Tuning a nanobody against an SCP2 domain-containing protein

The target is an SCP2 domain-containing protein from leotiomyceta: MSVASDKFPASAVFDALNSILSDPETKKDAMKTGKGVYAFTLKNSAGETESWHIDLMEKGQVGKGLGNKPNVTLAMNDEDLAAMAMGQANAQKLFMSGKLKIKGDIMRATKLDGIMKKAQSKANL

The starting nanobody, numbered sequentially rather than by an antibody scheme, is: QLQLVESGGGLVQAGGSMRLSCAASRNLRSYVPGWHRQAPGKQRELVAKIFAGVSYYADSVKGRFTISRDNTKNTVYLQMNSLKVEDTAVYYCAAYLTFAAFGYWGQGTQVTVSS

This is the structural model for those sequences.
Amino acid sequence: MSVASDKFPASAVFDALNSILSDPETKKDAMKTGKGVYAFTLKNSAGETESWHIDLMEKGQVGKGLGNKPNVTLAMNDEDLAAMAMGQANAQKLFMSGKLKIKGDIMRATKLDGIMKKAQSKANL
Amino acid sequence: QLQLVESGGGLVQAGGSMRLSCAASRNLRSYVPGWHRQAPGKQRELVAKIFAGVSYYADSVKGRFTISRDNTKNTVYLQMNSLKVEDTAVYYCAAYLTFAAFGYWGQGTQVTVSS
Repeated sequence: MSVASDKFPASAVFDALNSILSDPETKKDAMKTGKGVYAFTLKNSAGETESWHIDLMEKGQVGKGLGNKPNVTLAMNDEDLAAMAMGQANAQKLFMSGKLKIKGDIMRATKLDGIMKKAQSKANL
Repeated sequence: QLQLVESGGGLVQAGGSMRLSCAASRNLRSYVPGWHRQAPGKQRELVAKIFAGVSYYADSVKGRFTISRDNTKNTVYLQMNSLKVEDTAVYYCAAYLTFAAFGYWGQGTQVTVSS
């Protein structure tokens, strides 16, 4: 059940996140730590936008769209998300340069990276 | 779950070209595939990786090597041009889910560059 869009190549990250969250222990830990709805809006090279969300409040999964009353919305270019996924861009640097725009609970957004790294580490064991 | 098989290695003269292929047992769309290499007596090092149309290269290979992928064939390529003796190594295909450490590795293919 893919949520990725071919018009937004980096949206494949959301399928990867769903795969990681399909592990029951990983989902439980992520929901306990994350407790919230995190929305992402990507802009592609054609200027089009689409949104995805990570629901760490109720469902423990990724879905299309902004989700139900997101605590924080992160907006960026598709290629910047791709660079972040490869470890070639830093979320903090993108935020300071204006390439990553954050609306809502900024404190929650600054912790998301750590939450995802812990979840990925456990899934790899 | 994910199996990676390299091919295309062998002996080549310095200044020559070679293309390595990495066949995956399933779709790599959500993975970051890449190539690593290990020369005798040295640590394994990243050569290149690609995701969502964005590529990264080690400084030692920039301008000479090109990574590409064909998702319809579940295959990743490394085109190596202007080869040097220093490029002699076992080349490994690797892939990981995004944001993770490398999770899956192939068995490697030998590339030997002779002067």

Every structure and every verdict on binding here comes from computation, not from measurement.

What does Ser55Thr do in the binder's CDR2 loop? Ser55 has no steady contact with the target.

Result: The replacement is predicted to be beneficial and is kept. The backbone of Thr55 hydrogen bonds to target Gln88, although binder Ser30, Val32 and Lys49 lose contacts. Branched threonine may steady the backbone in a suitable shape.

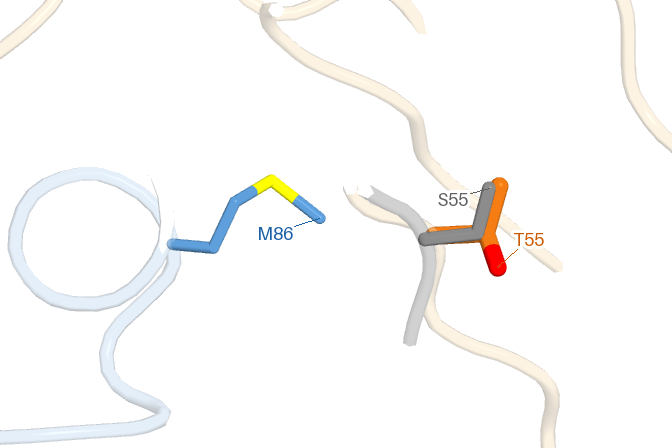
Ser55Thr beside target Met86, with the old side chain gray, the new one orange and target residues blue. Each close-up shows one of several predicted models, with close polar atoms joined by dashes; a bond that most other predictions lack is treated as absent in the text.

How does Ala100Met fare in CDR3? Ala100 only grazes target Gln120.

Result: The modelled interface deteriorates, so alanine stays. Met100 packs against target Ile20, Gln120 and Ala123, but these added contacts do not explain the decline.

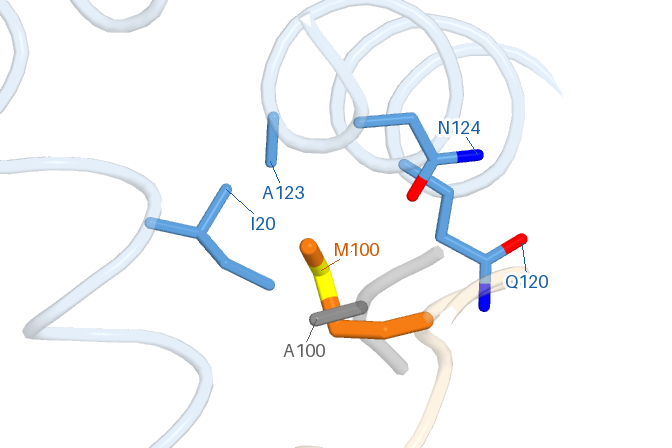
Ala100Met with target Ile20, Gln120, Ala123 and Asn124.

What about Ser30Tyr + Thr55Ser? Ser30, in CDR1, rests against target Ala12 and Ala16, while Thr55 bonds to target Gln88.

Result: The pair is predicted to be neutral and is not adopted. The pose shifts, Tyr30 lies against target Asp15 and Ala16, and the bond to Gln88 disappears. New packing may offset the loss of threonine.

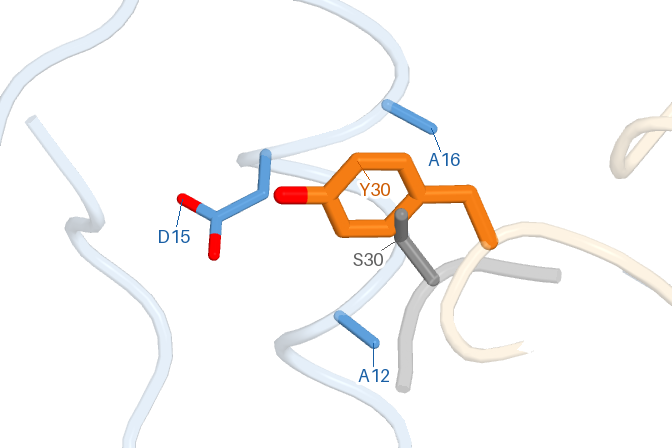
Ser30Tyr with target Ala12, Asp15 and Ala16.

What happens with Ser30His + Ala52Lys? Ser30 touches target Ala12 and Ala16, and Ala52, in CDR2, sits against target Pro9 and Ala10.

Result: This variant is far inferior by the score, and no reliable binding pose emerges. A long, charged lysine may not fit where alanine meets the helix, though the histidine could also be responsible.

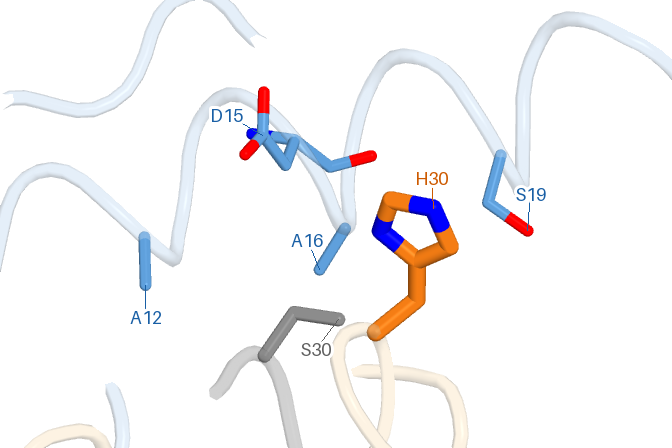
Ser30His with target Ala12, Asp15, Ala16 and Ser19.

How does the design respond to Lys49Ala + Tyr104Met? Lys49, in CDR2, leans on target Met86, while Tyr104, in CDR3, has no lasting target contact.

Result: The predicted effect is strongly negative, and the binder cannot be placed with confidence. Losing the lysine's reach to Met86 is a plausible cause, but the replacements are not tested separately.

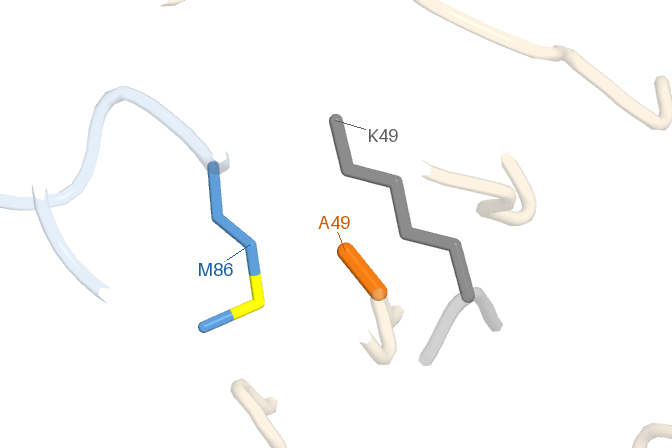
Lys49Ala with target Met86.

Does Val54Thr make a difference? Val54, in CDR2, packs against the target's helical Ala82 and Met86.

Result: It is computed to be unfavorable. Thr54 keeps the contact with Met86 but loses Ala82. Exchanging a methyl for a hydroxyl probably suits this nonpolar patch poorly, despite the similar shape.

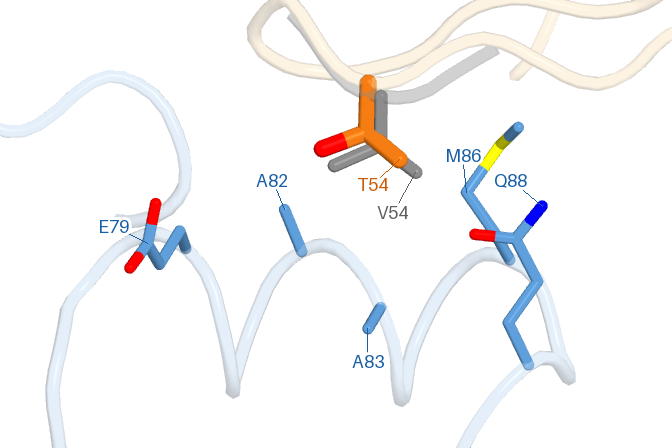
Val54Thr with target Glu79, Ala82, Ala83, Met86 and Gln88.

And Val54Leu? This replaces the same valine, on target Ala82 and Met86, with a longer hydrocarbon.

Result: The predicted effect is neutral, and valine remains. Leu54 holds both contacts and also reaches target Ala83, suggesting room for extra bulk but little reward for it.

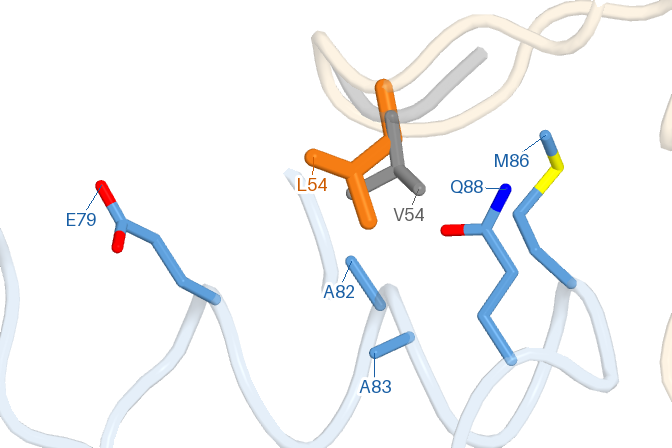
Val54Leu with target Glu79, Ala82, Ala83, Met86 and Gln88.

What does Leu97Ile do in CDR3? Leu97 rests on target Ala16.

Result: The variant is inferior by the score. Ile97 makes no steady target contact. The two isomers are similarly hydrophobic, but branching nearer the backbone seems to leave isoleucine poorly placed to reach Ala16.

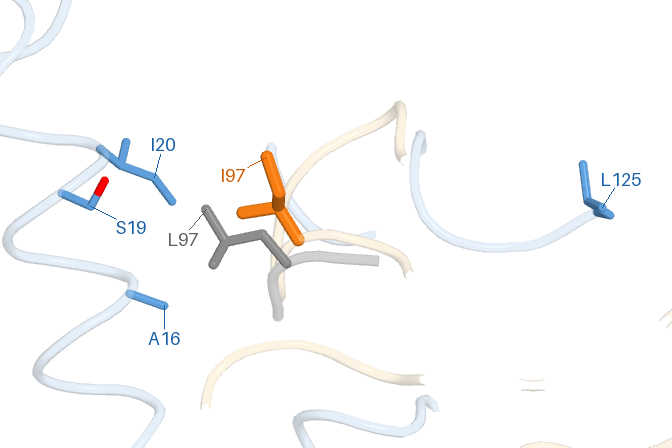
Leu97Ile with target Ala16, Ser19, Ile20 and Leu125.

Does Gly103Asn matter? Gly103, in CDR3, has no stable contact with the target.

Result: The modelled interface improves, making this the best design so far. Asn103 has no steady target contact either, but binder Ser30 regains a hydrogen bond to the backbone of target Ala12. The effect may be indirect, since replacing glycine restricts a loop's flexibility.

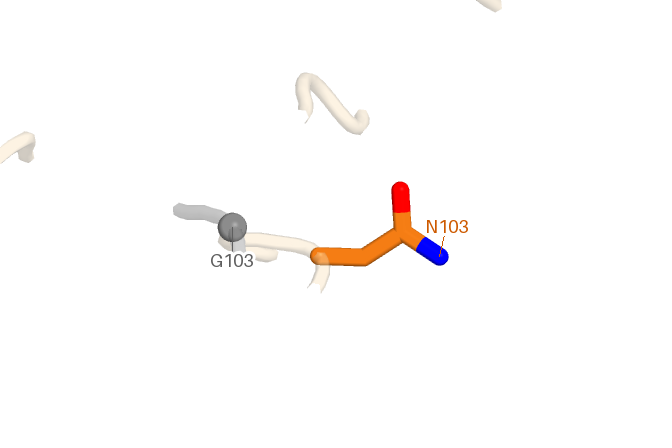
Gly103Asn, with no target residue near enough to be drawn.

What does a charge do, as in Val54Glu? Val54 still sits on target Ala82 and Met86.

Result: It is predicted to be neutral and is not kept. Glu54 packs against target Glu79 and Ala82. Binder Val32 and Tyr56 gain contacts, while Thr55 loses its hydrogen bond. Like leucine and unlike threonine, glutamate preserves the Ala82 contact, which may be why it is tolerated.

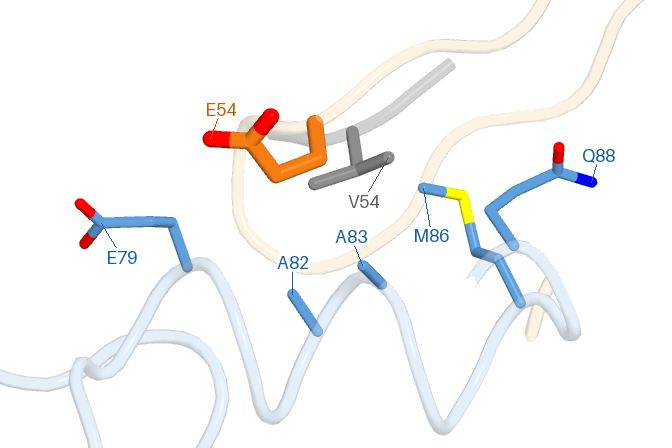
Val54Glu with target Glu79, Ala82, Ala83, Met86 and Gln88.

How does Arg29Asn + Ala100Ser compare? Arg29, in CDR1, forms a salt bridge with target Asp6, and Ala100 brushes target Gln120.

Result: By the score it is about level with the best design so far, which stands. Asn29 just reaches target Ala12, and Ser100 skims target Gln120 and Asn124. New packing by binder Val32, Val54 and Tyr56 may compensate for losing both the salt bridge and the Thr55 hydrogen bond.

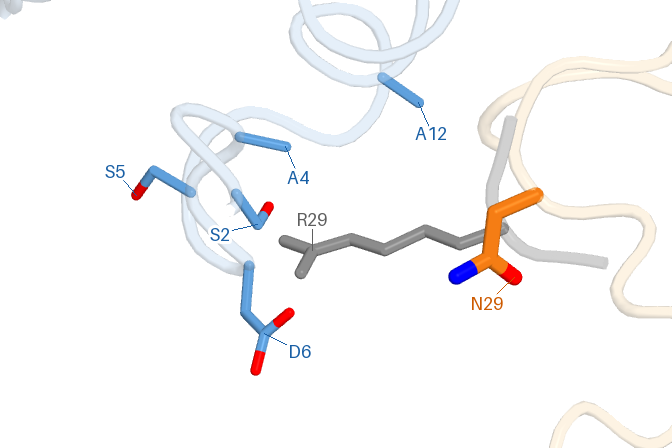
Arg29Asn with target Ser2, Ala4, Ser5, Asp6 and Ala12.

What comes of Phe51Trp + Tyr56Leu in CDR2? Phe51 nestles among target Ala10, Ala12, Val13, Ala82, Ala85 and Met86, while Tyr56 lightly touches target Met86 and Gln88.

Result: The pair is computed to be highly unfavorable, with no dependable pose. Tryptophan may be too large for the nonpolar pocket that phenylalanine fills, although Tyr56Leu may contribute.

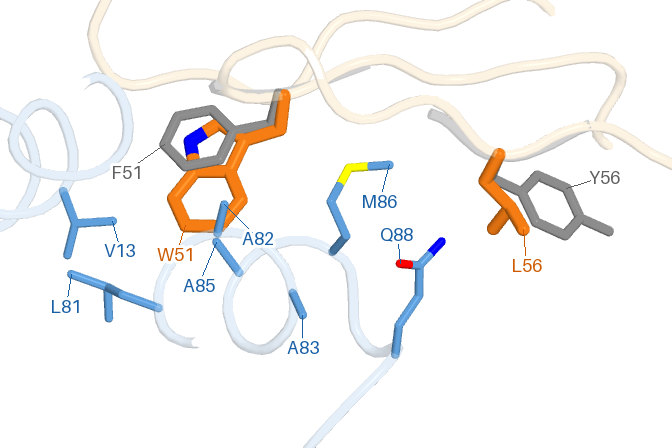
Phe51Trp + Tyr56Leu laid onto the earlier design's pose, with target residues including Val13, Ala82, Ala85, Met86 and Gln88.

What about Tyr96Ser + Ala100Ser in CDR3? Tyr96 makes glancing contact with target Ala85 and Met86, as Ala100 does with target Gln120.

Result: The variant is superior by the score, and both serines are carried forward. Ser96 has no steady target contact, and Ser100 still only grazes Gln120, so the contacts do not explain the gain. Neither replacement can be credited alone.

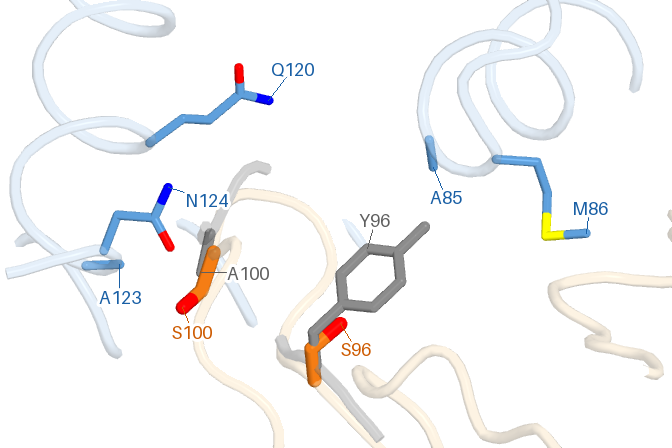
Tyr96Ser + Ala100Ser with target Ala85, Met86, Gln120, Ala123 and Asn124.

How does Thr98Ile fare? Thr98, in CDR3, packs against target Val13 and Ala85.

Result: The modelled interface deteriorates sharply. Ile98 keeps both contacts and adds target Ala16. However, binder Arg29 leaves target Ala4 and Asp6 for a salt bridge with Asp15, and binder Phe51 loses target Ala10. The larger side chain may nudge the other loops out of position.

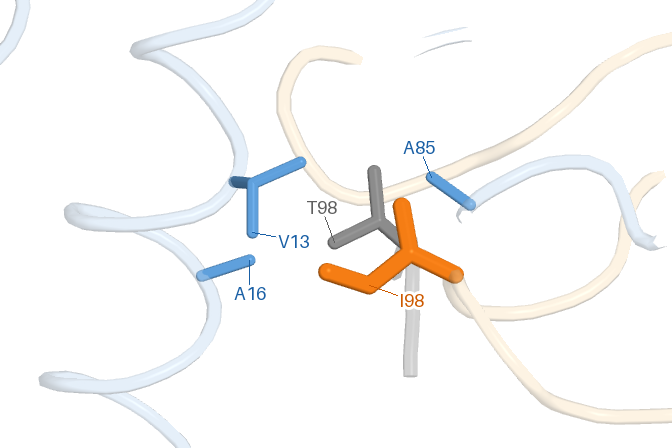
Thr98Ile with target Val13, Ala16 and Ala85.

Does Ala101Asp change anything? Ala101, in CDR3, has only marginal contact with target Asn124.

Result: It is predicted to be strongly deleterious. Asp101 finds no steady partner on the target. An unpaired charge at the interface's edge may be costly, but the contacts alone do not account for so large a drop.

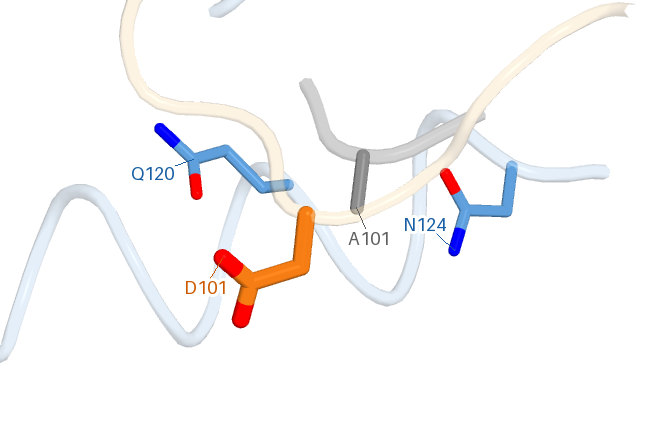
Ala101Asp with target Gln120 and Asn124.

What happens when the replacements are Val54Leu + Ala101Asp? Val54 lies on target Ala82 and Met86, and Ala101 brushes target Asn124.

Result: The combination is far inferior by the score and yields no trustworthy pose. Aspartate is the likelier cause, given its effect alone and the neutral prediction for leucine in an earlier design.

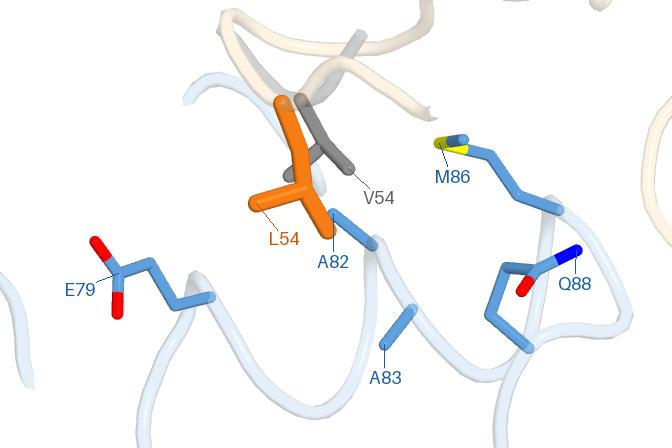
Val54Leu with target Glu79, Ala82, Ala83, Met86 and Gln88.

And Arg29Asp + Val54Leu? Arg29 touches target Ala4 and pairs with Asp6, while Val54 contacts target Ala82 and Met86.

Result: The predicted effect is strongly negative, and the binder's placement is uncertain. Asp29 may be repelled by target Asp6. That would fit the earlier tolerance of uncharged asparagine, though neither replacement of Arg29 is tested alone.

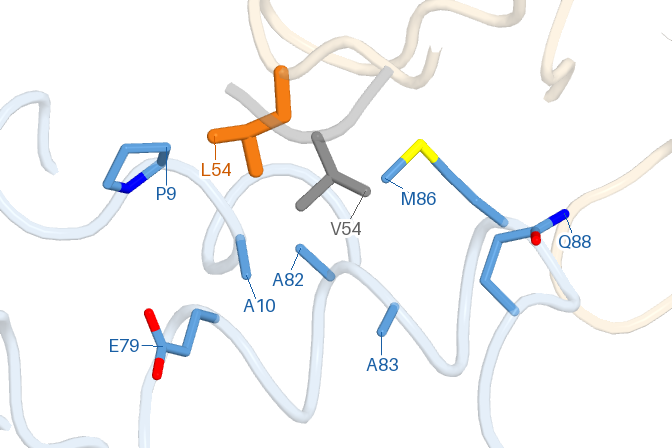
Val54Leu with target residues including Pro9, Ala10, Ala82 and Met86.

What does Thr98Met + Phe99Pro do to CDR3? Thr98 rests on target Val13 and Ala85, and Phe99 on target Val13 and Gln120.

Result: It is computed to be unfavorable. Met98 only skims target Ile20 and Gln120, and Pro99 scarcely reaches Gln120. Binder Asn103 gains packing and a hydrogen bond with target Asn124, apparently too little to make up for the packing lost at Val13 and Ala85.

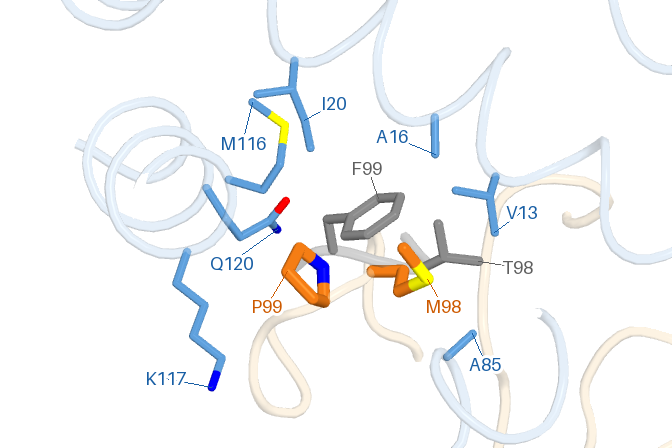
Thr98Met + Phe99Pro with target residues including Val13, Ile20, Ala85 and Gln120.

The best design overall carries Ser55Thr + Tyr96Ser + Ala100Ser + Gly103Asn. It is far superior to the start by the score, and its interface is predicted with confidence. Its sequence is: QLQLVESGGGLVQAGGSMRLSCAASRNLRSYVPGWHRQAPGKQRELVAKIFAGVTYYADSVKGRFTISRDNTKNTVYLQMNSLKVEDTAVYYCAASLTFSAFNYWGQGTQVTVSS

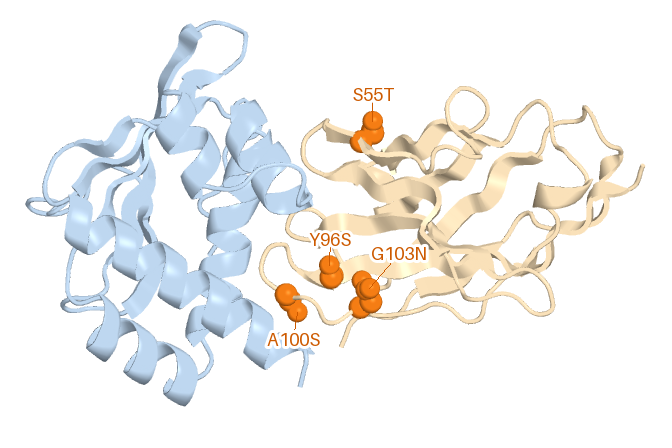
The whole final complex, with the target pale blue, the binder pale orange and side chains that differ from the start as orange spheres.

The predictions favor a binder that fits closely against the target's nonpolar helical surface. Binder Phe51 is central, touching target Ala10, Ala12, Ala82, Ala85 and Met86. Around it, CDR2 supplies a small Ala52 against target Pro9 and Ala10, a long Lys49 that packs against target Met86 and hydrogen bonds to its backbone, and Thr55, whose own backbone bonds to target Gln88. Binder position 54 accepts valine, leucine or glutamate, all of which reach target Ala82.

In CDR3, the predictions favor Leu97 on target Ala16, with a compact Thr98 and an aromatic Phe99 on target Val13. They also favor small, uncharged side chains at binder positions 100 and 101, Ser96 in combination with Ser100, and asparagine over glycine at 103. In CDR1, Arg29 offers a salt bridge to target Asp6, though it appears dispensable.

The single replacements to avoid are threonine at binder position 54, isoleucine at 97 or 98, methionine at 100 and aspartate at 101. Paired replacements argue, less firmly, against a negative charge at 29, a shortened side chain at 49, added bulk at 51 or 52 and proline at 99. On this target, extra contacts alone do not promise a better modelled interface.